The target is the DUF4031 domain-containing protein from Actinomycetes.

Target sequence: MAILLDAARWPAHDTLWAHLVSDTSLEELHAFARRVGLPERSFDLDHYDVPEERRAALIAAGAVPVGARELVERLRDSGLRVKGRDRESERARRRLSPGAGPH

Starting minibinder sequence: SKKKKLEKIMKLAEKHFKNVAKKRNKILFRLLLLIVDEENGEEDEDEEYELKDILKMVREMKKEGVEGAEEVEEMLEDILA

This is the structural model for those sequences.
Amino acid sequence: MAILLDAARWPAHDTLWAHLVSDTSLEELHAFARRVGLPERSFDLDHYDVPEERRAALIAAGAVPVGARELVERLRDSGLRVKGRDRESERARRRLSPGAGPH
Amino acid sequence: SKKKKLEKIMKLAEKHFKNVAKKRNKILFRLLLLIVDEENGEEDEDEEYELKDILKMVREMKKEGVEGAEEVEEMLEDILA
Repeated sequence: MAILLDAARWPAHDTLWAHLVSDTSLEELHAFARRVGLPERSFDLDHYDVPEERRAALIAAGAVPVGARELVERLRDSGLRVKGRDRESERARRRLSPGAGPH
Repeated sequence: SKKKKLEKIMKLAEKHFKNVAKKRNKILFRLLLLIVDEENGEEDEDEEYELKDILKMVREMKKEGVEGAEEVEEMLEDILA
């Protein structure tokens, strides 16, 4: 049971971005995100996008730093990955289920 | 090979997709997932749907005039053919 964080390597909005995932459940991921103050808008179905500036604090809070390939492998193996076939239906389900998303 | 084509698409997106950085980053992450699927010998009908969804994003980028979008579109269409 782990919260995983990859290297901040994807530039946007004048900073670098990393991905934060759980290898266990979205509930665990959301609980972690709430504890560390990540905004709900950073969540994208199966991960949070986090800026480089937050990386050290997330690790100090218990996120395990891994490489991008390991993060992807762990997300895939966890069964939490939302694939293209499921993305539209998952977004629609969240719109119809108040309080289900990152709230 | 499909893996090599996916890797080339990632490099093109990293190089060219500048004014759409959030969309680029989403595409790159999803392409990495597909590359890992390919490395693990996974043949999945969901792979085709994932590529089609990425293609939809790239077509929107081409409509917006994003440099490199047409080349990435063509490569995705080749994989899906």

None of these binders was made or tested; their structures and binding effects are all predictions.

Trial 1. Could mutating binder Glu42 to Ala weaken the interaction with the target?

Prediction: Unlikely; it should stay similar. Glu42 sits in a loop and forms a salt bridge with target Arg76, while alanine makes no lasting contact. Binder Asp37 also pairs with Arg76, which may make the loop's bridge dispensable. The starting design remains the running best.

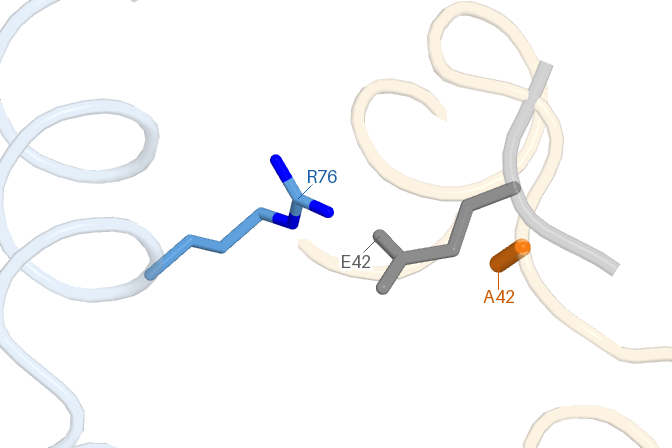
Glu42 to Ala beside target Arg76, with the old side chain in gray, the new one in orange and the target in blue. Here and below, any dashes link polar atoms that lie close in one sampled model; the text goes by what most predictions agree on, which may be fewer bonds.

Trial 2. What consequence does mutating binder Leu34 to Arg have for binding?

Prediction: Essentially none. Leu34, in helix 2, only grazes target Arg81, and arginine finds no stable partner, so the position appears peripheral. Binder Asn40 loses its contact with target Arg76 at no evident cost. The mutation is not kept.

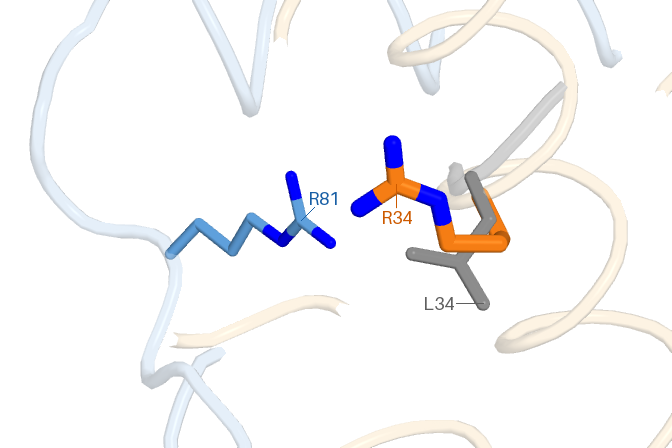
Leu34 to Arg, shown with target Arg81.

Trial 3. Is a binder with Leu34 to Val and Glu39 to Lys likely to gain or lose affinity?

Prediction: Likely to lose affinity. Valine brushes target Arg81 as leucine does, but farther along helix 2, lysine gives up Glu39's salt bridge to target Arg69. Binder Asp37 and Glu42 also lose their bridges to target Arg76. Reversing a charge beside these arginines is a plausible cause, though the two mutations are not separated. Both are dropped.

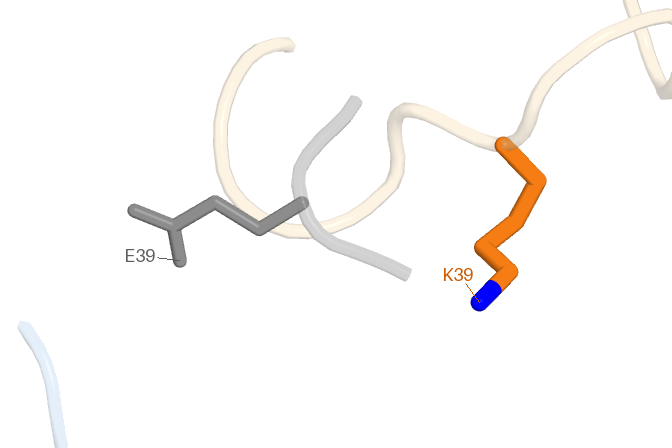
Glu39 to Lys, with the old binder laid onto the new pose and no target residue near enough to draw.

Trial 4. Would mutating binder Asp37 to Tyr and Glu45 to Ile be a gain or a loss for binding?

Prediction: A loss. Asp37 in helix 2 forms salt bridges with target Arg76 and Arg81, whereas tyrosine simply rests against Arg76. Glu45 in helix 3 pairs with target Arg85, whereas isoleucine only skims target Lys83. This basic surface probably prefers acidic partners, but either mutation could be responsible. Neither is kept.

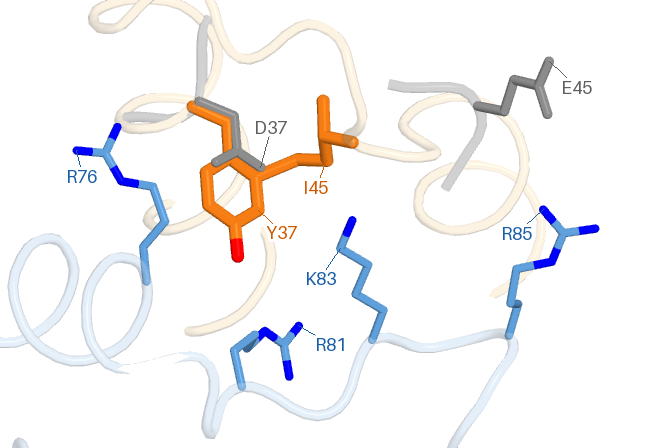
Asp37 to Tyr and Glu45 to Ile, with target Arg76, Arg81, Lys83 and Arg85.

Trial 5. Does mutating binder Asp46 to His improve or worsen binding?

Prediction: Neither; it looks neutral. Asp46 in helix 3 lies against target Lys83 and Arg85 and forms salt bridges with them. Histidine keeps the packing without the charge pairing, suggesting that these particular bridges add little. The starting design is still the running best.

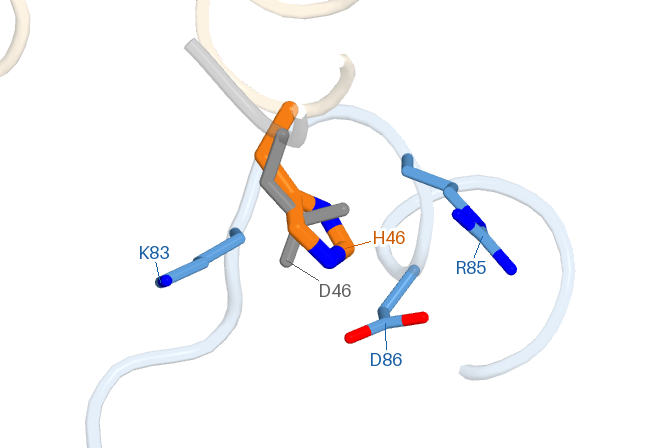
Asp46 to His, with target Lys83, Arg85 and Asp86.

Trial 6. Would mutating binder Val36 to Trp hurt how the binder sticks to the target?

Prediction: Yes, it is expected to hurt a great deal. Both side chains sit in helix 2 against target Val72, Glu73 and Arg76, so the contacts alone do not explain the drop. The bulky indole may fit poorly where the binder and target helices run close together. Val36 stays.

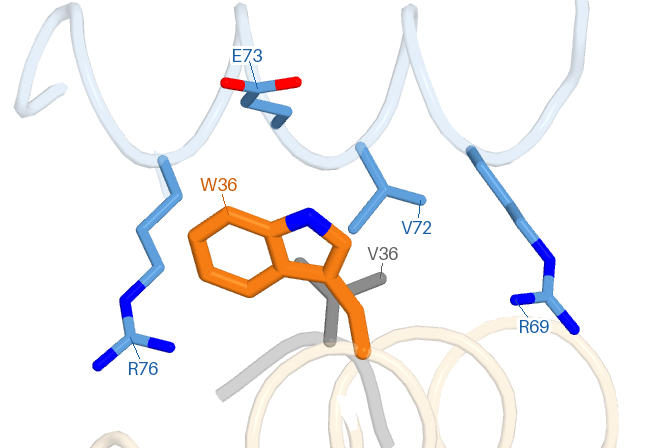
Val36 to Trp, with target Arg69, Val72, Glu73 and Arg76.

Trial 7. Could mutating binder Leu33 to Val weaken the interaction with the target?

Prediction: Unlikely; it should strengthen it. Leu33 in helix 2 reaches target Val72 and Arg81, while valine touches only Val72. Nearby, binder Phe29 gains contact with target Trp10, and binder Val36 with target Arg69, although other contacts go, including binder Asp37's bridge to Arg81. The benefit may come from the helix settling differently rather than from valine's own contacts. This design becomes the running best.

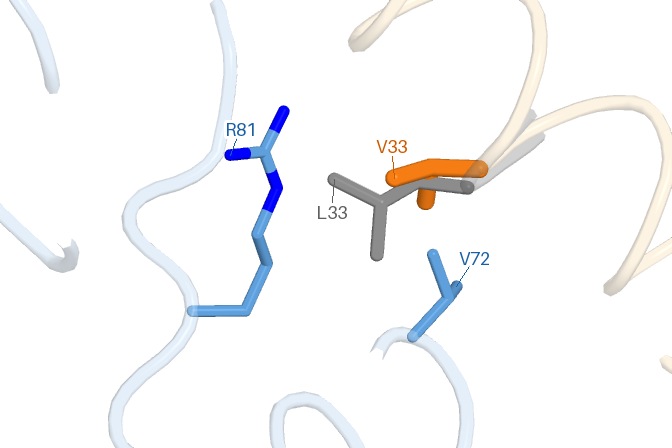
Leu33 to Val, with target Val72 and Arg81.

Trial 8. What consequence does mutating binder Lys22 to Ser and Leu32 to Tyr have for binding?

Prediction: Binding becomes stronger. Both positions are in helix 2. Lys22 leans on target His13, and serine replaces that contact with a hydrogen bond. Leu32 meets only target Val72, whereas tyrosine spreads across Ala68, Arg69 and Val72 and hydrogen bonds to the Arg69 backbone. Either change could help, and this trial alone cannot divide the credit. Both join Val33 in the running best.

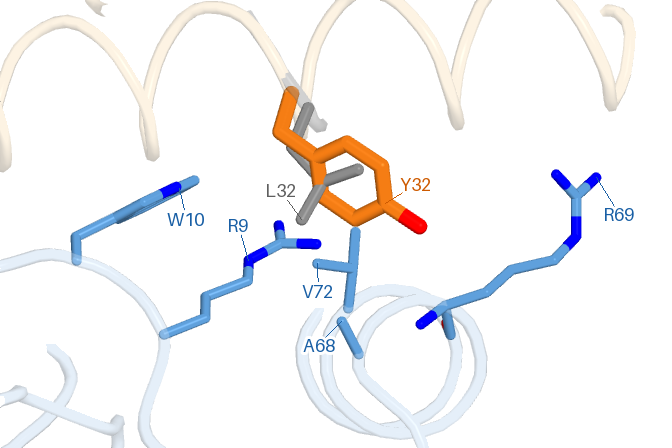
Leu32 to Tyr, with target Arg9, Trp10, Ala68, Arg69 and Val72.

Trial 9. Is a binder with Tyr32 to Leu likely to gain or lose affinity?

Prediction: Likely to lose a great deal. Leucine touches target Ala68 and Val72 but gives up both the packing and the backbone hydrogen bond at Arg69. Binder Val36 also parts from Arg69. Because binder Ser22 is still present, this reversal isolates Tyr32 as an important contributor, probably because its broad ring covers the target helix better. Tyr32 stays.

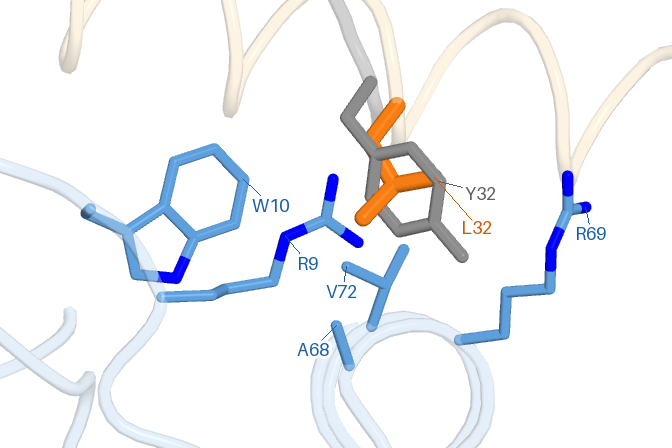
Tyr32 to Leu, with target Arg9, Trp10, Ala68, Arg69 and Val72.

Trial 10. Would mutating binder Tyr32 to Leu and Asp44 to Gly be a gain or a loss for binding?

Prediction: A large loss. Leucine again fails to engage target Arg69. The binder's Asp44, in the loop, has only glancing contact with target Arg76 and Lys83, and glycine has none that persists. Tyr32 to Leu is already very costly alone, so glycine evidently offers no rescue. Neither mutation is kept.

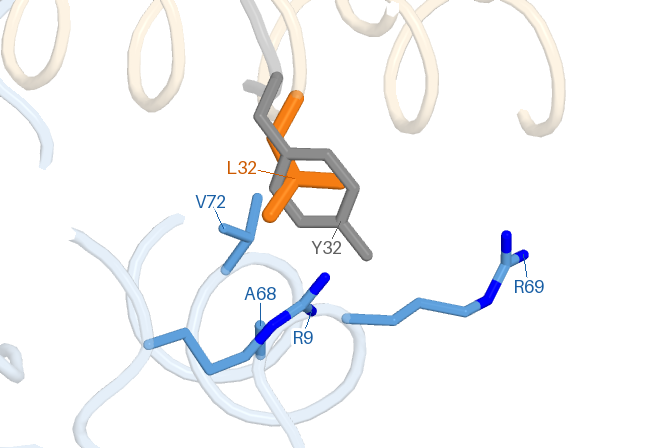
Tyr32 to Leu, with target Arg9, Ala68, Arg69 and Val72.

Trial 11. Does mutating binder Glu14 to Lys improve or worsen binding?

Prediction: It worsens it. Glu14 in helix 1 just brushes target Trp10, and lysine makes no stable contact, so direct contacts explain little. Binder Phe29 does lose touch with Trp10. Charge may also matter: Glu14 pairs with target Arg9 in the starting design, and a positive residue could be unwelcome near that arginine. Glu14 is retained.

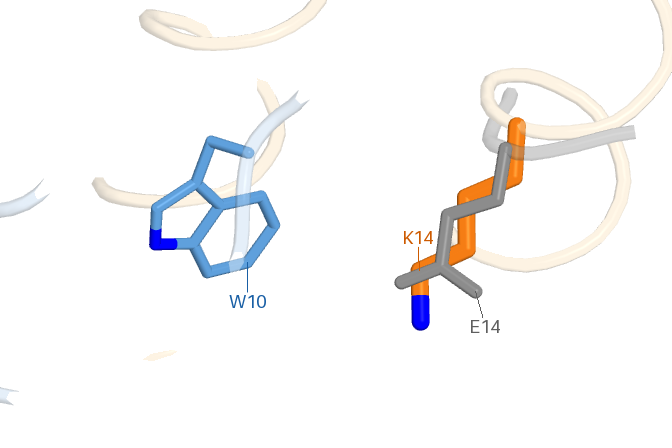
Glu14 to Lys, shown with target Trp10.

Trial 12. Would mutating binder Tyr32 to Phe hurt how the binder sticks to the target?

Prediction: No, likely no real effect. Phenylalanine still covers target Ala68, Arg69 and Val72 and also reaches Arg9, but it lacks the hydrogen bond to the Arg69 backbone. This suggests that the aromatic ring matters more than the hydroxyl. The running best keeps tyrosine.

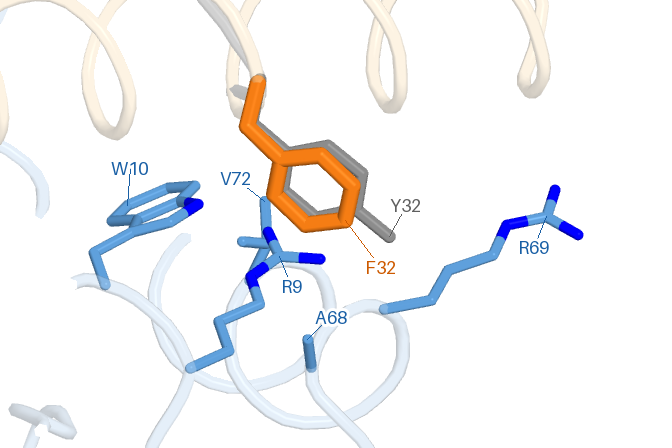
Tyr32 to Phe, with target Arg9, Trp10, Ala68, Arg69 and Val72.

Trial 13. Could mutating binder Asp37 to Pro weaken the interaction with the target?

Prediction: Yes, it likely weakens it greatly. In the running best, Asp37 forms salt bridges with target Arg76 and Lys83. Proline loses these and touches target Arg69 instead, while binder Glu39 loses its bridge to that arginine. Proline also lacks the amide hydrogen that a helix uses, so it may distort helix 2 as well as removing a charge. Asp37 stays.

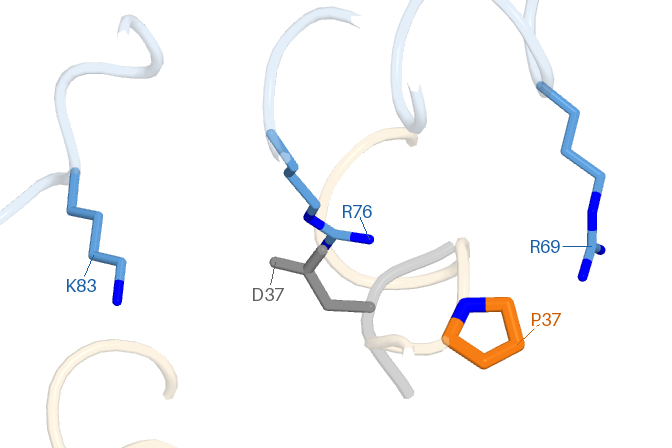
Asp37 to Pro, with target Arg69, Arg76 and Lys83.

Trial 14. What consequence does mutating binder Leu28 to Met and Glu39 to Lys have for binding?

Prediction: Binding becomes much weaker. Methionine, like Leu28 in helix 2, lies against target Trp10. Lysine loses Glu39's packing and salt bridge with target Arg69. As in trial 3, the charge reversal is a natural suspect, but it is not isolated and methionine may contribute. Both mutations are discarded.

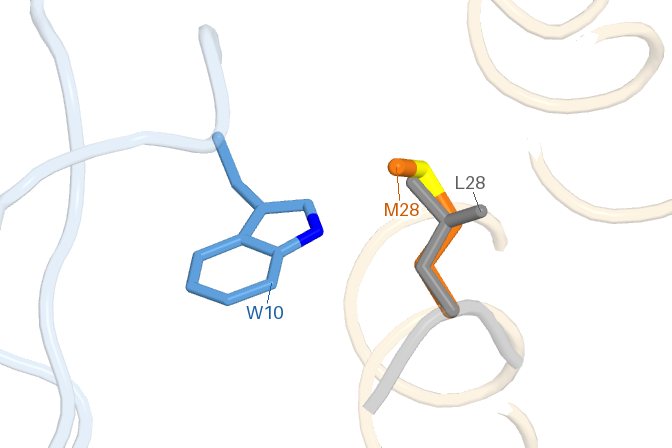
Leu28 to Met, shown with target Trp10.

Trial 15. Is a binder with Asn40 to His likely to gain or lose affinity?

Prediction: Likely to lose a great deal. Asn40, near the end of helix 2, hydrogen bonds to target Arg69 and Glu73. Histidine instead presses against Glu73 and Arg76 and hydrogen bonds to them, while binder Val36 and Glu39 lose their packing with Arg69. The larger side chain may gain its contacts at the expense of a better arrangement around that arginine. Asn40 is retained.

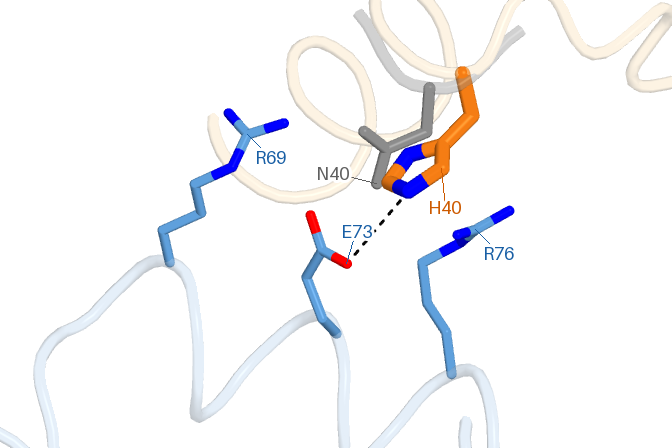
Asn40 to His, with target Arg69, Glu73 and Arg76.

Trial 16. Would mutating binder Val33 to Gln and Tyr49 to Asp be a gain or a loss for binding?

Prediction: Neither one. Glutamine preserves the contact with target Val72 and adds a hydrogen bond to target Arg81. In helix 3, aspartate gives up tyrosine's contact with target Gly84 but stays against Arg85 and forms a salt bridge with it. Both mutations may be tolerated, or their effects may cancel. The running best is unchanged.

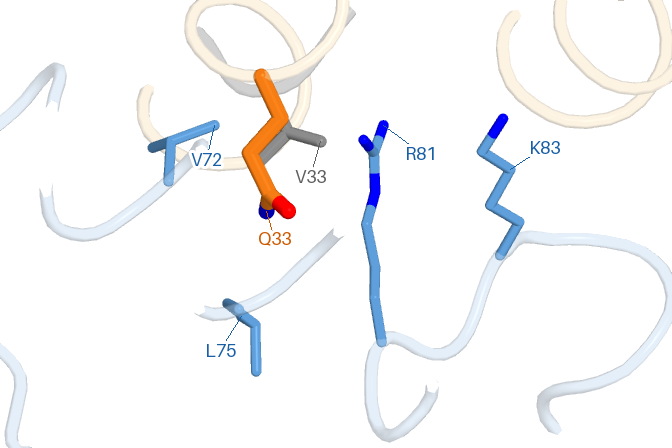
Val33 to Gln, with target Val72, Leu75, Arg81 and Lys83.

Trial 17. Does mutating binder Phe29 to Leu and Val33 to Arg improve or worsen binding?

Prediction: It worsens it sharply. In the running best, Phe29 in helix 2 nestles among target Trp10, His19, His47, Leu71 and Val72, and binder Val33 also meets Val72. The variant cannot be placed reliably on the target, so its contacts are unknown. Leucine may underfill the pocket, arginine may be repelled by nearby target arginines, or both. Neither is kept.

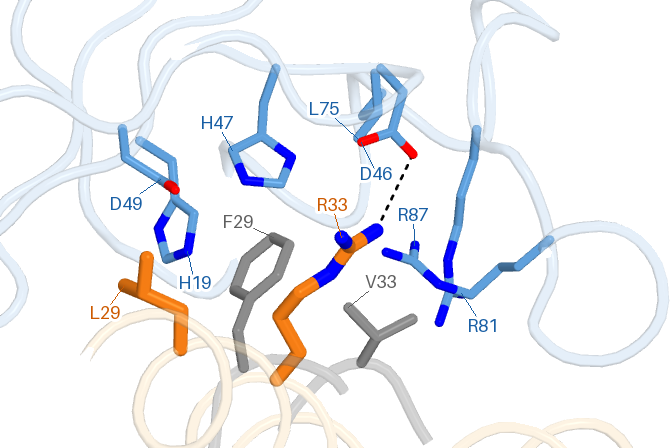
Phe29 to Leu and Val33 to Arg, with target residues including His19, His47, Leu75, Arg81 and Arg87.

Trial 18. Would mutating binder Ala21 to Gly hurt how the binder sticks to the target?

Prediction: Yes, it is expected to hurt badly. Ala21 in helix 2 rests on target Ala12, while glycine scarcely reaches Ala12 and His13. The side chains of binder Arg24 and Asn25 also lose their hydrogen bonds to the backbone of target Pro11, although other hydrogen bonds form nearby. Removing the methyl group probably loosens a snug fit, and glycine may destabilize the helix. Ala21 stays.

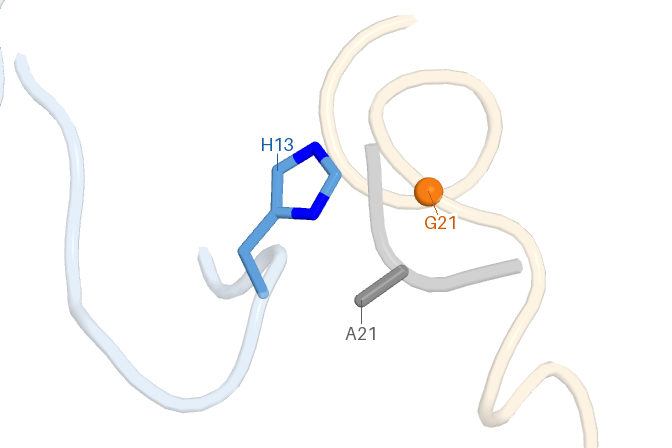
Ala21 to Gly beside target His13, with the old binder laid onto the new pose.

Trial 19. Could mutating binder Tyr32 to Glu weaken the interaction with the target?

Prediction: Yes, it likely weakens it. Glutamate forms a salt bridge with target Arg9 but abandons tyrosine's contacts with target Ala68, Arg69 and Val72. The bridge may explain why the setback is smaller than with leucine, yet it does not appear to replace the ring. The mutation is not kept.

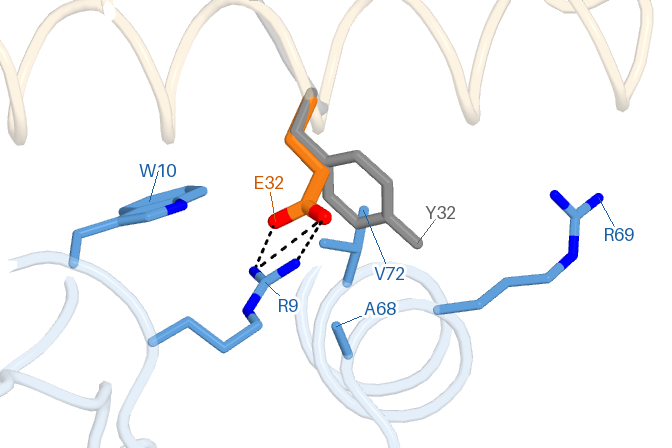
Tyr32 to Glu, with target Arg9, Trp10, Ala68, Arg69 and Val72.

The best design overall is the one from trial 8, carrying Lys22 to Ser, Leu32 to Tyr and Leu33 to Val. It is predicted to bind far better than the starting design, and its interface is modelled with confidence.

Final sequence: SKKKKLEKIMKLAEKHFKNVASKRNKILFRLYVLIVDEENGEEDEDEEYELKDILKMVREMKKEGVEGAEEVEEMLEDILA

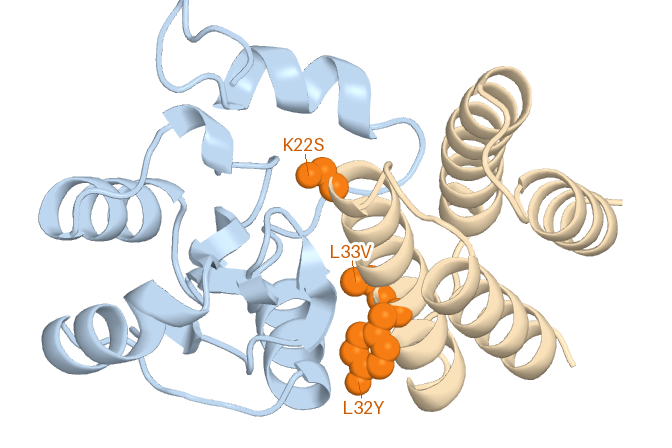
The final complex, with the target in pale blue, the binder in pale orange and the side chains that differ from the start as orange spheres.

Against this target, the predictions favor an interface carried by binder helix 2. The clearest preference is for an aromatic ring at position 32, either Tyr or Phe, lying across target Ala68, Arg69 and Val72. Binder Phe29 fills the neighboring pocket and binder Leu28 meets target Trp10, though neither is varied alone. Facing target Val72, valine is favored over leucine at position 33 and over tryptophan at position 36. Earlier in the helix, binder Ala21 fits against target Ala12, while binder Ser22, Arg24 and Asn25 supply hydrogen bonds to target His13 or the Pro11 backbone.

Around this core, the predictions favor keeping binder Glu14, Asp37 and Glu39 acidic to suit the target's arginine-rich face, although the evidence for the last two comes from paired mutations or a proline. Position 40 does better with the small, polar Asn than with His. Binder positions 34, 42 and 46 appear more forgiving, so not every salt bridge is needed. The changes to avoid, as modelled, are losing the ring at position 32, adding bulk at 36 or 40, placing lysine at 14 and probably at 39, combining Leu29 with Arg33, and putting glycine or proline on the binding face of helix 2.